User: What chemical problem does this site on Methylobacterium deoxycytidylate deaminase pose?

Model: It mixes greasy valine and tryptophan side chains with charged arginines and acids. A binder must cover the former without leaving the latter stranded. All structures and binding outcomes here come from computation, not measurement.

User: The target sequence is: MTYSQKWDLRFLEMADMVAGWSKDPSSKVGAVLVRPDRTLASVGFNGFPRGLNDAAELYADRDYKIATVRHAEENAIGFAKDQSLEGHTLYVSGLPPCCSCASEIIQSGIARVVARHNMVPVRWVRNMSWAIDNMLAKGIVVDTYDGHTGTWHEITRPADLWLEAVEGSDPAAQACACAA

The starting minibinder is: SRAFTPDERAEYDEALAAIRRLAATSDDAEFIRRGAEVMADLILRMLRRAGGPDISDDDDYVLQRLLRELAAEFGKDRVFRILFDALAIAERAQ

Structure prediction before any mutation:
């Protein structure tokens, strides 16, 4: 299957913009869900459920935040009104999804994840390796963009994610919100 | 890329030398297994000095440099396995 890198980059840039709407001071992640015909299905950013108190002190309360925050991926999937997400592509402004979000992606029928290629914090290597293995086992395509070098990577095994990060971090890449 | 401090250089050189010795004296399975123990000891020291769930940015820089050198010498798949297993050891020890 041939993807349009021009459109992929546009949707990644849109995910970056959506990430800026997050009130989480530690981690700002945006996600954009796109139909096979490149129309926009939904967007999401990490944050407390819609309608709850989102005061800064609640985000500063780590126990409350971890218990309450939803990931950008979770919100993008949860806000989608489509009857089926089969064939959809999920764009994430940060690193590939954690194992929990990967499970939700698999159950949704999403066909492809596009994320950023950057240094993975060592504590997350095992969790993200499981996420990659599980998505690949279900035939989900995982692609990453390195904004520092302008290169695309097709992730075919967890090692592709880790050992090909370039020197100098990409400031736009961040770990999953619950991982913070 | 920044230069290592003397402490960083010493820790990097020690880990690299230990892994090289294992490669010279072990079959592949033993290299992976014992390499993971060496790497886990390094990671645990880094975690303890950070005082939290994450190693510091400076220690992460040193660890990433070490992993790149090891991958160049021994192949990225074997080094990934060493790292993966080392993290499992470190998580159990915490």
């Amino acid at each position: 299957m041939t993807y349009s890198q021009k459109w992929d980059l546009r949707f990644l840039e849109m995910a970056d913009m959506v990430a800026g709407w997050s009130k989480d001071p530690s981690s700002k992640v945006g996600a954009v869900l796109v139909r096979p015909d490149r129309t926009l299905a939904s967007v999401g950013f990490n944050g407390f459920p819609r309608g709850l108190n989102d005061a800064a002190e609640l985000y500063a309360d780590r126990d409350y935040k971890i218990a309450t925050v939803r990931h950008a991926e979770e919100n993008a999937i949860g806000f989608a009104k489509d009857q089926s997400l089969e064939g959809h592509t999920l764009y994430v402004s940060g690193l590939p999804p954690c194992c929990s979000c990967a499970s939700e992606i698999i159950q949704s029928g999403i066909a492809r994840v596009v994320a950023r290629h950057n240094m993975v914090p060592v504590r997350w290597v095992r969790n993200m390796s499981w996420a990659i293995d599980n998505m690949l086992a279900k035939g989900i395509v995982v692609d990453t963009y390195d904004g520092h070098t302008g290169t695309w990577h097709e992730i075919t095994r967890p090692a592709d994610l880790w050992l090909e990060a370039v020197e100098g971090s990409d400031p736009a890449a961040q770990a999953c919100a619950c991982a913070a | 890329s920044r230069a290592f401090t003397p402490d960083e250089r010493a820790e990097y050189d020690e880990a690299l030398a230990a892994i090289r010795r294992l490669a010279a004296t072990s079959d592949d399975a033993e290299f992976i297994r014992r390499g993971a123990e060496v790497m886990a000891d390094l990671i645990l020291r880094m975690l303890r000095r950070a005082g939290g769930p994450d190693i510091s940015d400076d220690d992460d820089y040193v660890l990433q440099r070490l992993l790149r050198e090891l991958a160049a010498e021994f192949g990225k798949d074997r080094v990934f396995r060493i790292l993966f297993d080392a993290l499992a050891i470190a998580e159990r020890a915490q």

Asp54 of the binder forms a salt bridge with target Arg123, and Ala88 grazes target Arg126. Which way do Asp54Leu and Ala88Gly shift affinity?

Model: Neither way; predicted affinity is about unchanged. Leu54 lies against Arg123, perhaps trading charge pairing for nonpolar contact, and Gly88 stays peripheral. The start remains the working design.

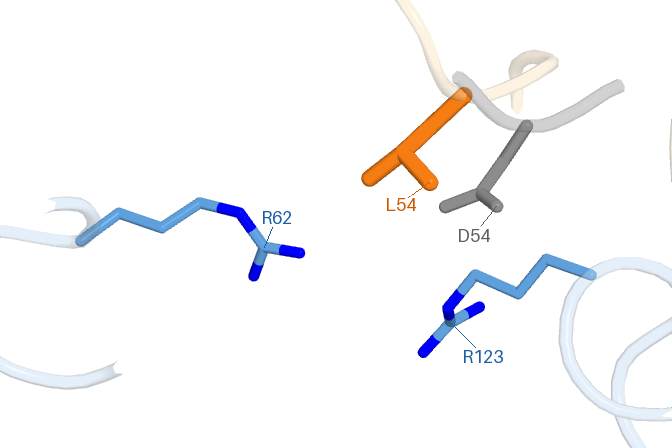
Asp54Leu near target Arg62 and Arg123, with old side chains gray, new ones orange and target residues blue. The close-ups each come from a single predicted structure, whose polar contacts are dashed; the text counts only contacts that most of the models share.

User: Suppose Asp60Trp, Leu67Val, Ala71Lys and Leu87Phe were present. Asp60 skims target Met119 and Val122, Leu67 meets Trp162, Ala71 brushes Leu163, and Leu87 covers Val122, Val125 and Arg126. Would binding be poorer?

Model: Yes, far poorer in the prediction, and the mutant is dropped. It has no reliable placement on the target, so contacts cannot identify a culprit.

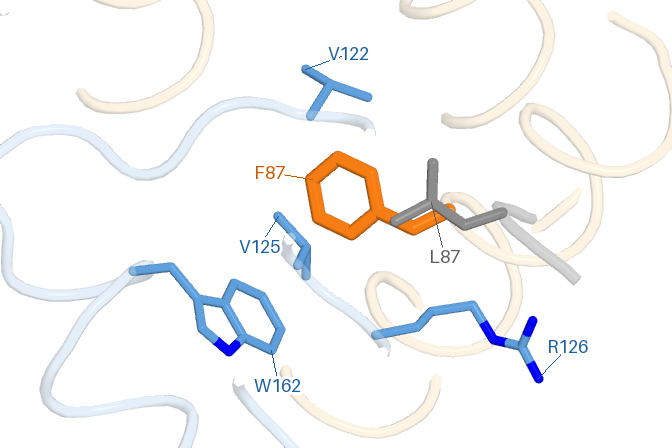
Leu87Phe with target Val122, Val125, Arg126 and Trp162.

User: How does Leu67Met alone, at the contact with target Trp162, alter recognition?

Model: Predicted recognition improves, and this becomes the working design. Met67 only brushes target Leu163, while binder Ser1 gains a hydrogen bond to target Glu167. The local contacts do not explain the gain.

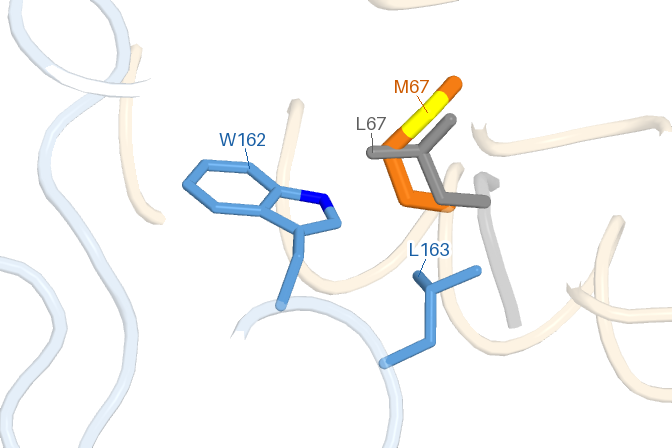
Leu67Met beside target Trp162 and Leu163.

User: Predict the effect on affinity of Ser1Pro, Ile55Val and Met67Arg. Ser1 bonds to target Glu167, Ile55 rests on Val122, and Met67 skims Leu163.

Model: Affinity likely drops, so the working design stands. Pro1 loses the hydrogen bond, Val55 loses steady contact, and Arg67 lies against target Trp162. Lost contacts or a charge in greasy surroundings could each be responsible.

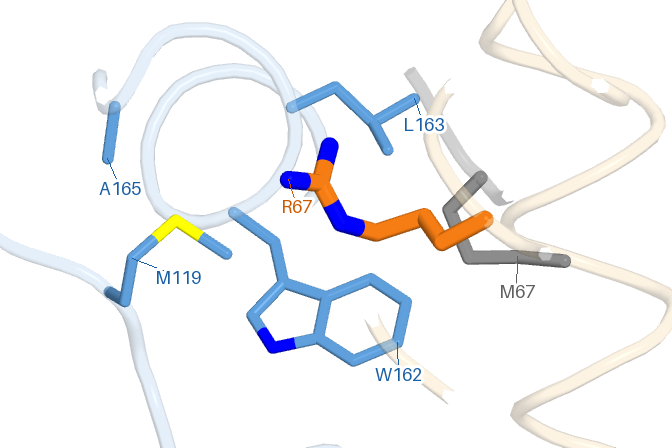
Met67Arg among target Met119, Trp162, Leu163 and Ala165.

User: Would Ile55Val, Phe84Asn and Glu91Trp make a poorer binder? Ile55 contacts target Val122, Phe84 lies across Arg126 and Ser129, and Glu91 pairs with Arg126.

Model: Yes, a much poorer one by prediction, and it is discarded. Val55 and Asn84 make only glancing contacts, and Trp91 has no lasting partner. Stripping both a ring and a countercharge from target Arg126 is a plausible cause.

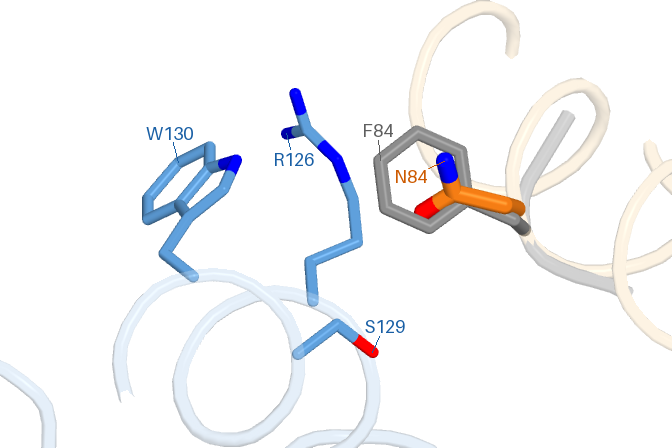
Phe84Asn facing target Arg126, Ser129 and Trp130.

User: Gln64 touches target Met119 and hydrogen-bonds to the Val120 backbone. What does Gln64Ala do to recognition?

Model: Modelled recognition worsens, so Gln64 stays. Alanine still reaches Met119 but has no side-chain group for hydrogen bonding, and binder Ser1 and Arg68 lose their links to target Glu167. The longer side chain may help seat this edge.

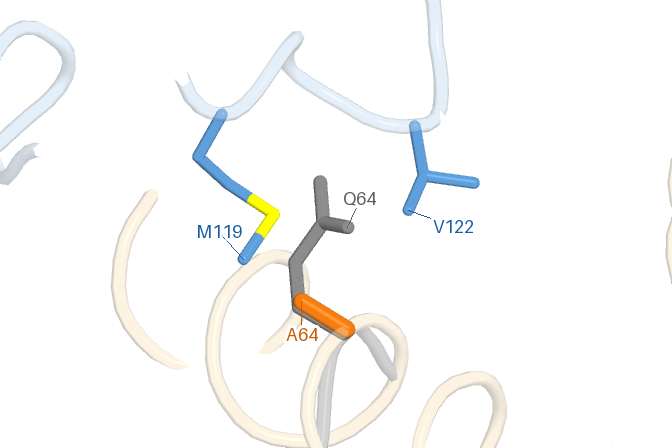
Gln64Ala near target Met119 and Val122, with the old binder laid onto the new pose.

User: Where does affinity go with Ile55Val, Phe80His, Phe84His and Ala88Gly? In helix 4, Phe80 covers target Pro158, Ala159 and Trp162, Phe84 meets Arg126 and Ser129, and Ala88 grazes Arg126. Ile55 touches Val122.

Model: It likely stays about level, and nothing is carried forward. His80 keeps its neighbours and hydrogen-bonds to target Trp162, while His84 rests on Arg126 and bonds to Trp130. Val55 loses contact and Gly88 remains marginal. Polar rings seem tolerated here.

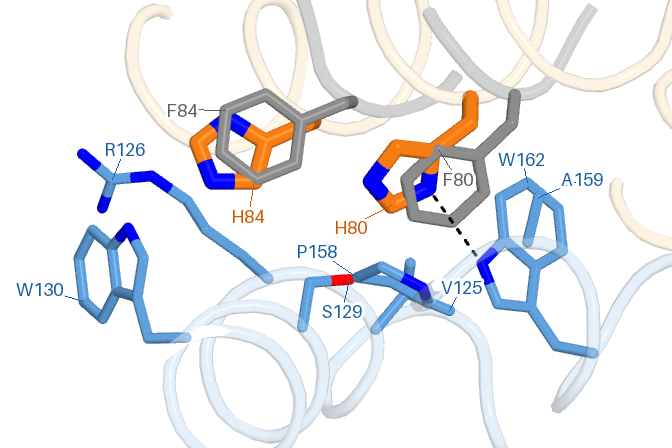
Phe80His and Phe84His with target Arg126, Trp130, Pro158, Ala159 and Trp162.

User: Suppose those same phenylalanines underwent Phe80His and Phe84Tyr. Would binding suffer?

Model: No, it is predicted to improve, and both mutations enter the working design. His80 keeps the old contacts and hydrogen-bonds to target Ser129 and Trp162. Tyr84 spans Arg126, Ser129 and Trp130, bonding to the last. Binder Asp57 and Asp60 also gain salt bridges to target Arg123. Rings that add polar bonds may suit this patch, though neither mutation is isolated.

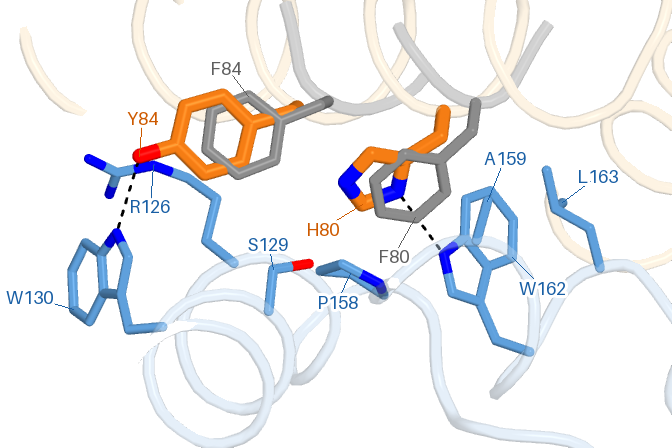
Phe80His and Phe84Tyr with target Arg126, Ser129, Trp130 and Trp162.

User: Asp77 forms a salt bridge with target Arg157. How does Asp77Tyr change recognition?

Model: It worsens in the model, so Asp77 is retained. Tyrosine lies against target Arg157 and Ala159 and hydrogen-bonds to Asp160. In this setting, that apparently fails to repay the lost charge pair.

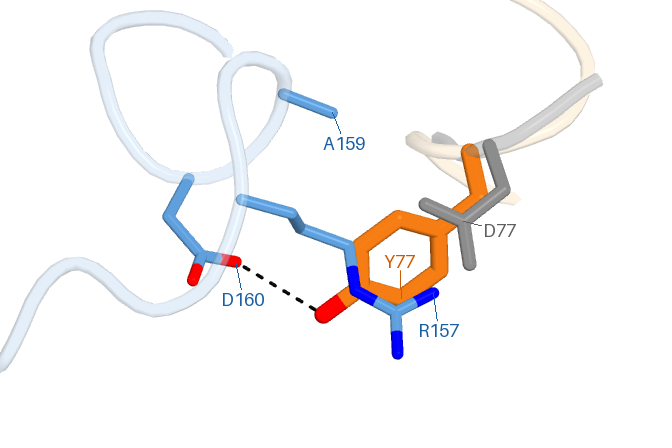
Asp77Tyr beside target Arg157, Ala159 and Asp160.

User: Ala88 just reaches target Arg126. In which direction does Ala88Tyr move affinity?

Model: Downward, by prediction, so alanine stays. The ring rests on Arg126, but binder Asp57 loses its salt bridge and Asp60 its backbone hydrogen bond to target Arg123. Extra bulk may nudge the binder out of place.

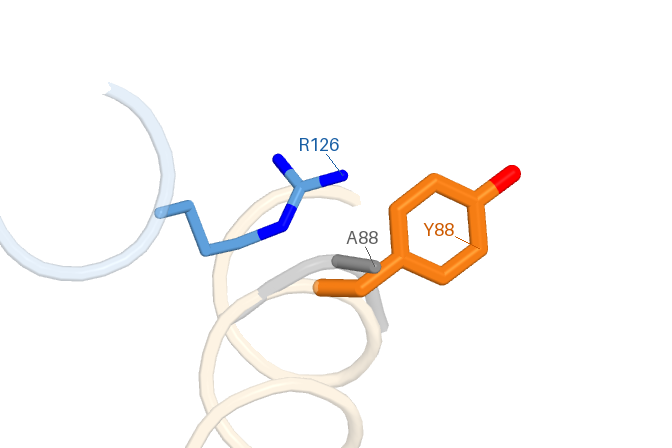
Ala88Tyr next to target Arg126.

User: Would Gln64Ile, Asp77Ile, His80Asn and Leu87Met weaken binding? Gln64 touches target Met119 and Val120, Asp77 pairs with Arg157, His80 bonds to Ser129 and Trp162, and Leu87 covers Val122, Val125 and Arg126.

Model: Yes, predicted binding is far weaker, and the mutant is set aside. No trustworthy arrangement emerges. Several interface positions change together, so blame cannot be assigned.

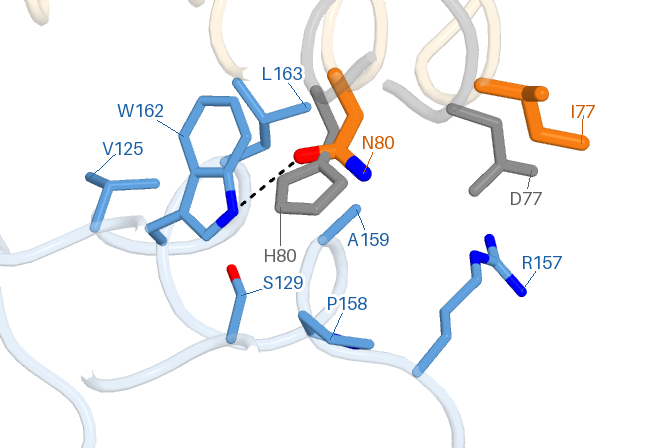
His80Asn and Asp77Ile with target Ser129, Arg157, Ala159 and Trp162.

User: How do Ile55Tyr, Tyr61Arg and Asp77Tyr alter recognition? Ile55 and Tyr61 now lack steady target contacts, and Asp77 still pairs with target Arg157.

Model: Computed recognition improves, giving a new working design. Tyr55 lies along target Arg123 and hydrogen-bonds to it through backbone groups, and the backbone of binder Ser56 joins in. Arg61 skims target Glu167, and Tyr77 covers Arg157 and Ala159. Since Asp77Tyr alone was unfavorable, the gain probably depends on its companions, perhaps through the loop's hold on Arg123.

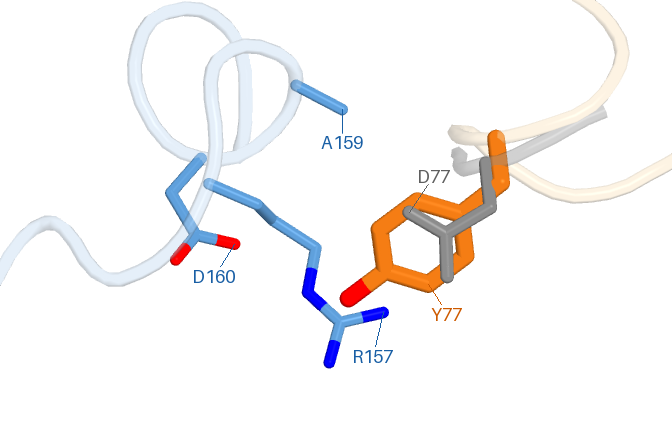
Asp77Tyr with target Arg157, Ala159 and Asp160.

User: Tyr55 holds target Arg123, Arg68 touches Met119 and bonds to the Ala165 backbone, and Tyr77 covers Arg157 and Ala159. Predict the affinity shift from Tyr55Phe, Arg68Trp and Tyr77Thr.

Model: Likely little or none, so the working design is unchanged. Phe55 keeps a backbone bond to target Arg123, Trp68 contacts Met119 and Leu163, and Thr77 hydrogen-bonds to Arg157. The new contacts may roughly offset the old.

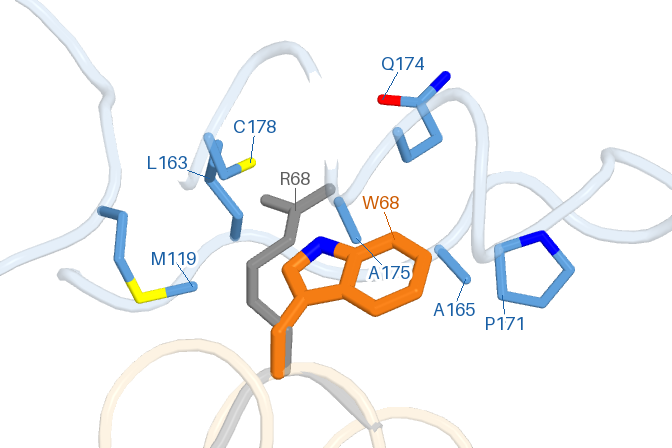
Arg68Trp near target Met119, Leu163 and Ala165, with the old binder laid onto the new pose.

User: Suppose Asp7Glu, Lys76Ile, Tyr84Phe and Leu87Phe were present. Asp7 has no steady target contact. Lys76 touches target Ala159 and Leu163 and pairs with Asp160, Tyr84 meets Arg126 and Ser129 and bonds to Trp130, and Leu87 contacts Val125 and Arg126. Is the binder poorer?

Model: No, it is expected to bind better, and it becomes the working design. Ile76 settles against target Trp162 and Leu163. Phe84 covers Arg126, Ser129 and Trp130 without the hydrogen bond, and Phe87 spans Val122, Arg123, Val125 and Arg126. Glu7 stays uninvolved. Broader nonpolar coverage is a plausible reason. Leu87Phe also appeared in a far poorer mutant, so it guarantees nothing.

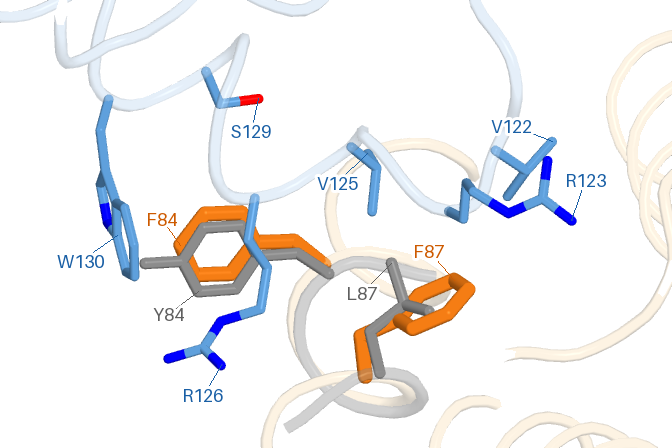
Tyr84Phe and Leu87Phe over target Val122, Arg123, Val125, Arg126 and Trp130.

User: What happens to recognition with Asp60Glu, Met67Leu and Ala88Gly? Asp60 lies along target Pro121, Val122 and Arg123, bonding to the backbone of the latter two. Met67 touches Trp162, and Ala88 grazes Arg126.

Model: Predicted recognition is essentially unchanged, and the mutations are not kept. Glu60 preserves the backbone bonds, Leu67 contacts target Val122 and Trp162, and Gly88 remains peripheral. Similar chemistry seems to do similar work, so methionine's earlier advantage may depend on context.

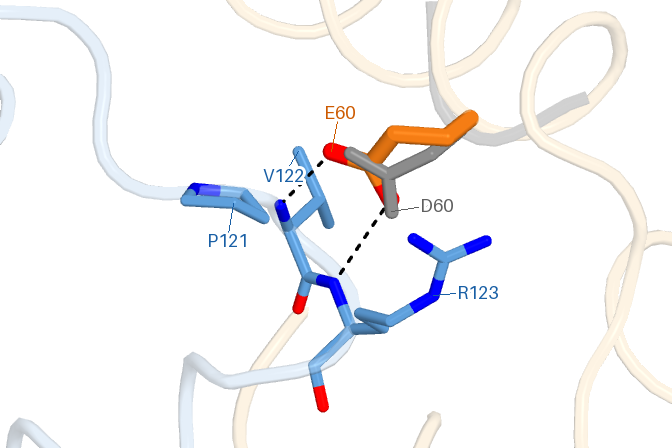
Asp60Glu alongside target Pro121, Val122 and Arg123.

User: Which design is best overall?

Model: The working design, predicted to bind far better than the start, with a confidently modelled interface. It carries Asp7Glu, Ile55Tyr, Tyr61Arg, Leu67Met, Lys76Ile, Asp77Tyr, Phe80His and Leu87Phe.

Its sequence is: SRAFTPEERAEYDEALAAIRRLAATSDDAEFIRRGAEVMADLILRMLRRAGGPDYSDDDDRVLQRLMRELAAEFGIYRVHRILFDAFAIAERAQ

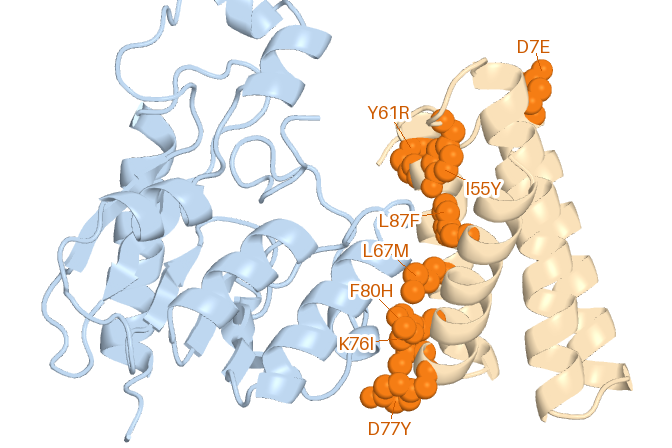
The final complex, with the target pale blue, the binder pale orange and side chains that differ from the start as orange spheres.

User: What does this target want from a binder?

Model: The predictions favor rings along helix 4: histidine at binder position 80 by target Ser129 and Trp162, phenylalanine or tyrosine at 84 by Arg126 and Trp130, and phenylalanine at 87 over Val122 and Val125. Nonpolar side chains at 67 and 76 suit target Trp162.

They also favor enclosing target Arg123, with an aromatic residue at binder position 55, backbone hydrogen bonds from that loop, and acids at 54 and 57. An acid at 60 bonds to the neighbouring target backbone. Binder Glu91 pairs with target Arg126, and binder Arg65 and Arg68 with target Glu167. Much of this support comes from combined mutations, so individual contributions remain uncertain.

The predictions argue against trimming Gln64 to alanine, putting a bulky ring at 88, or replacing Asp77 with tyrosine on its own. Asparagine in place of the rings at 80 or 84 appears only in far poorer mutants, so it too is best avoided.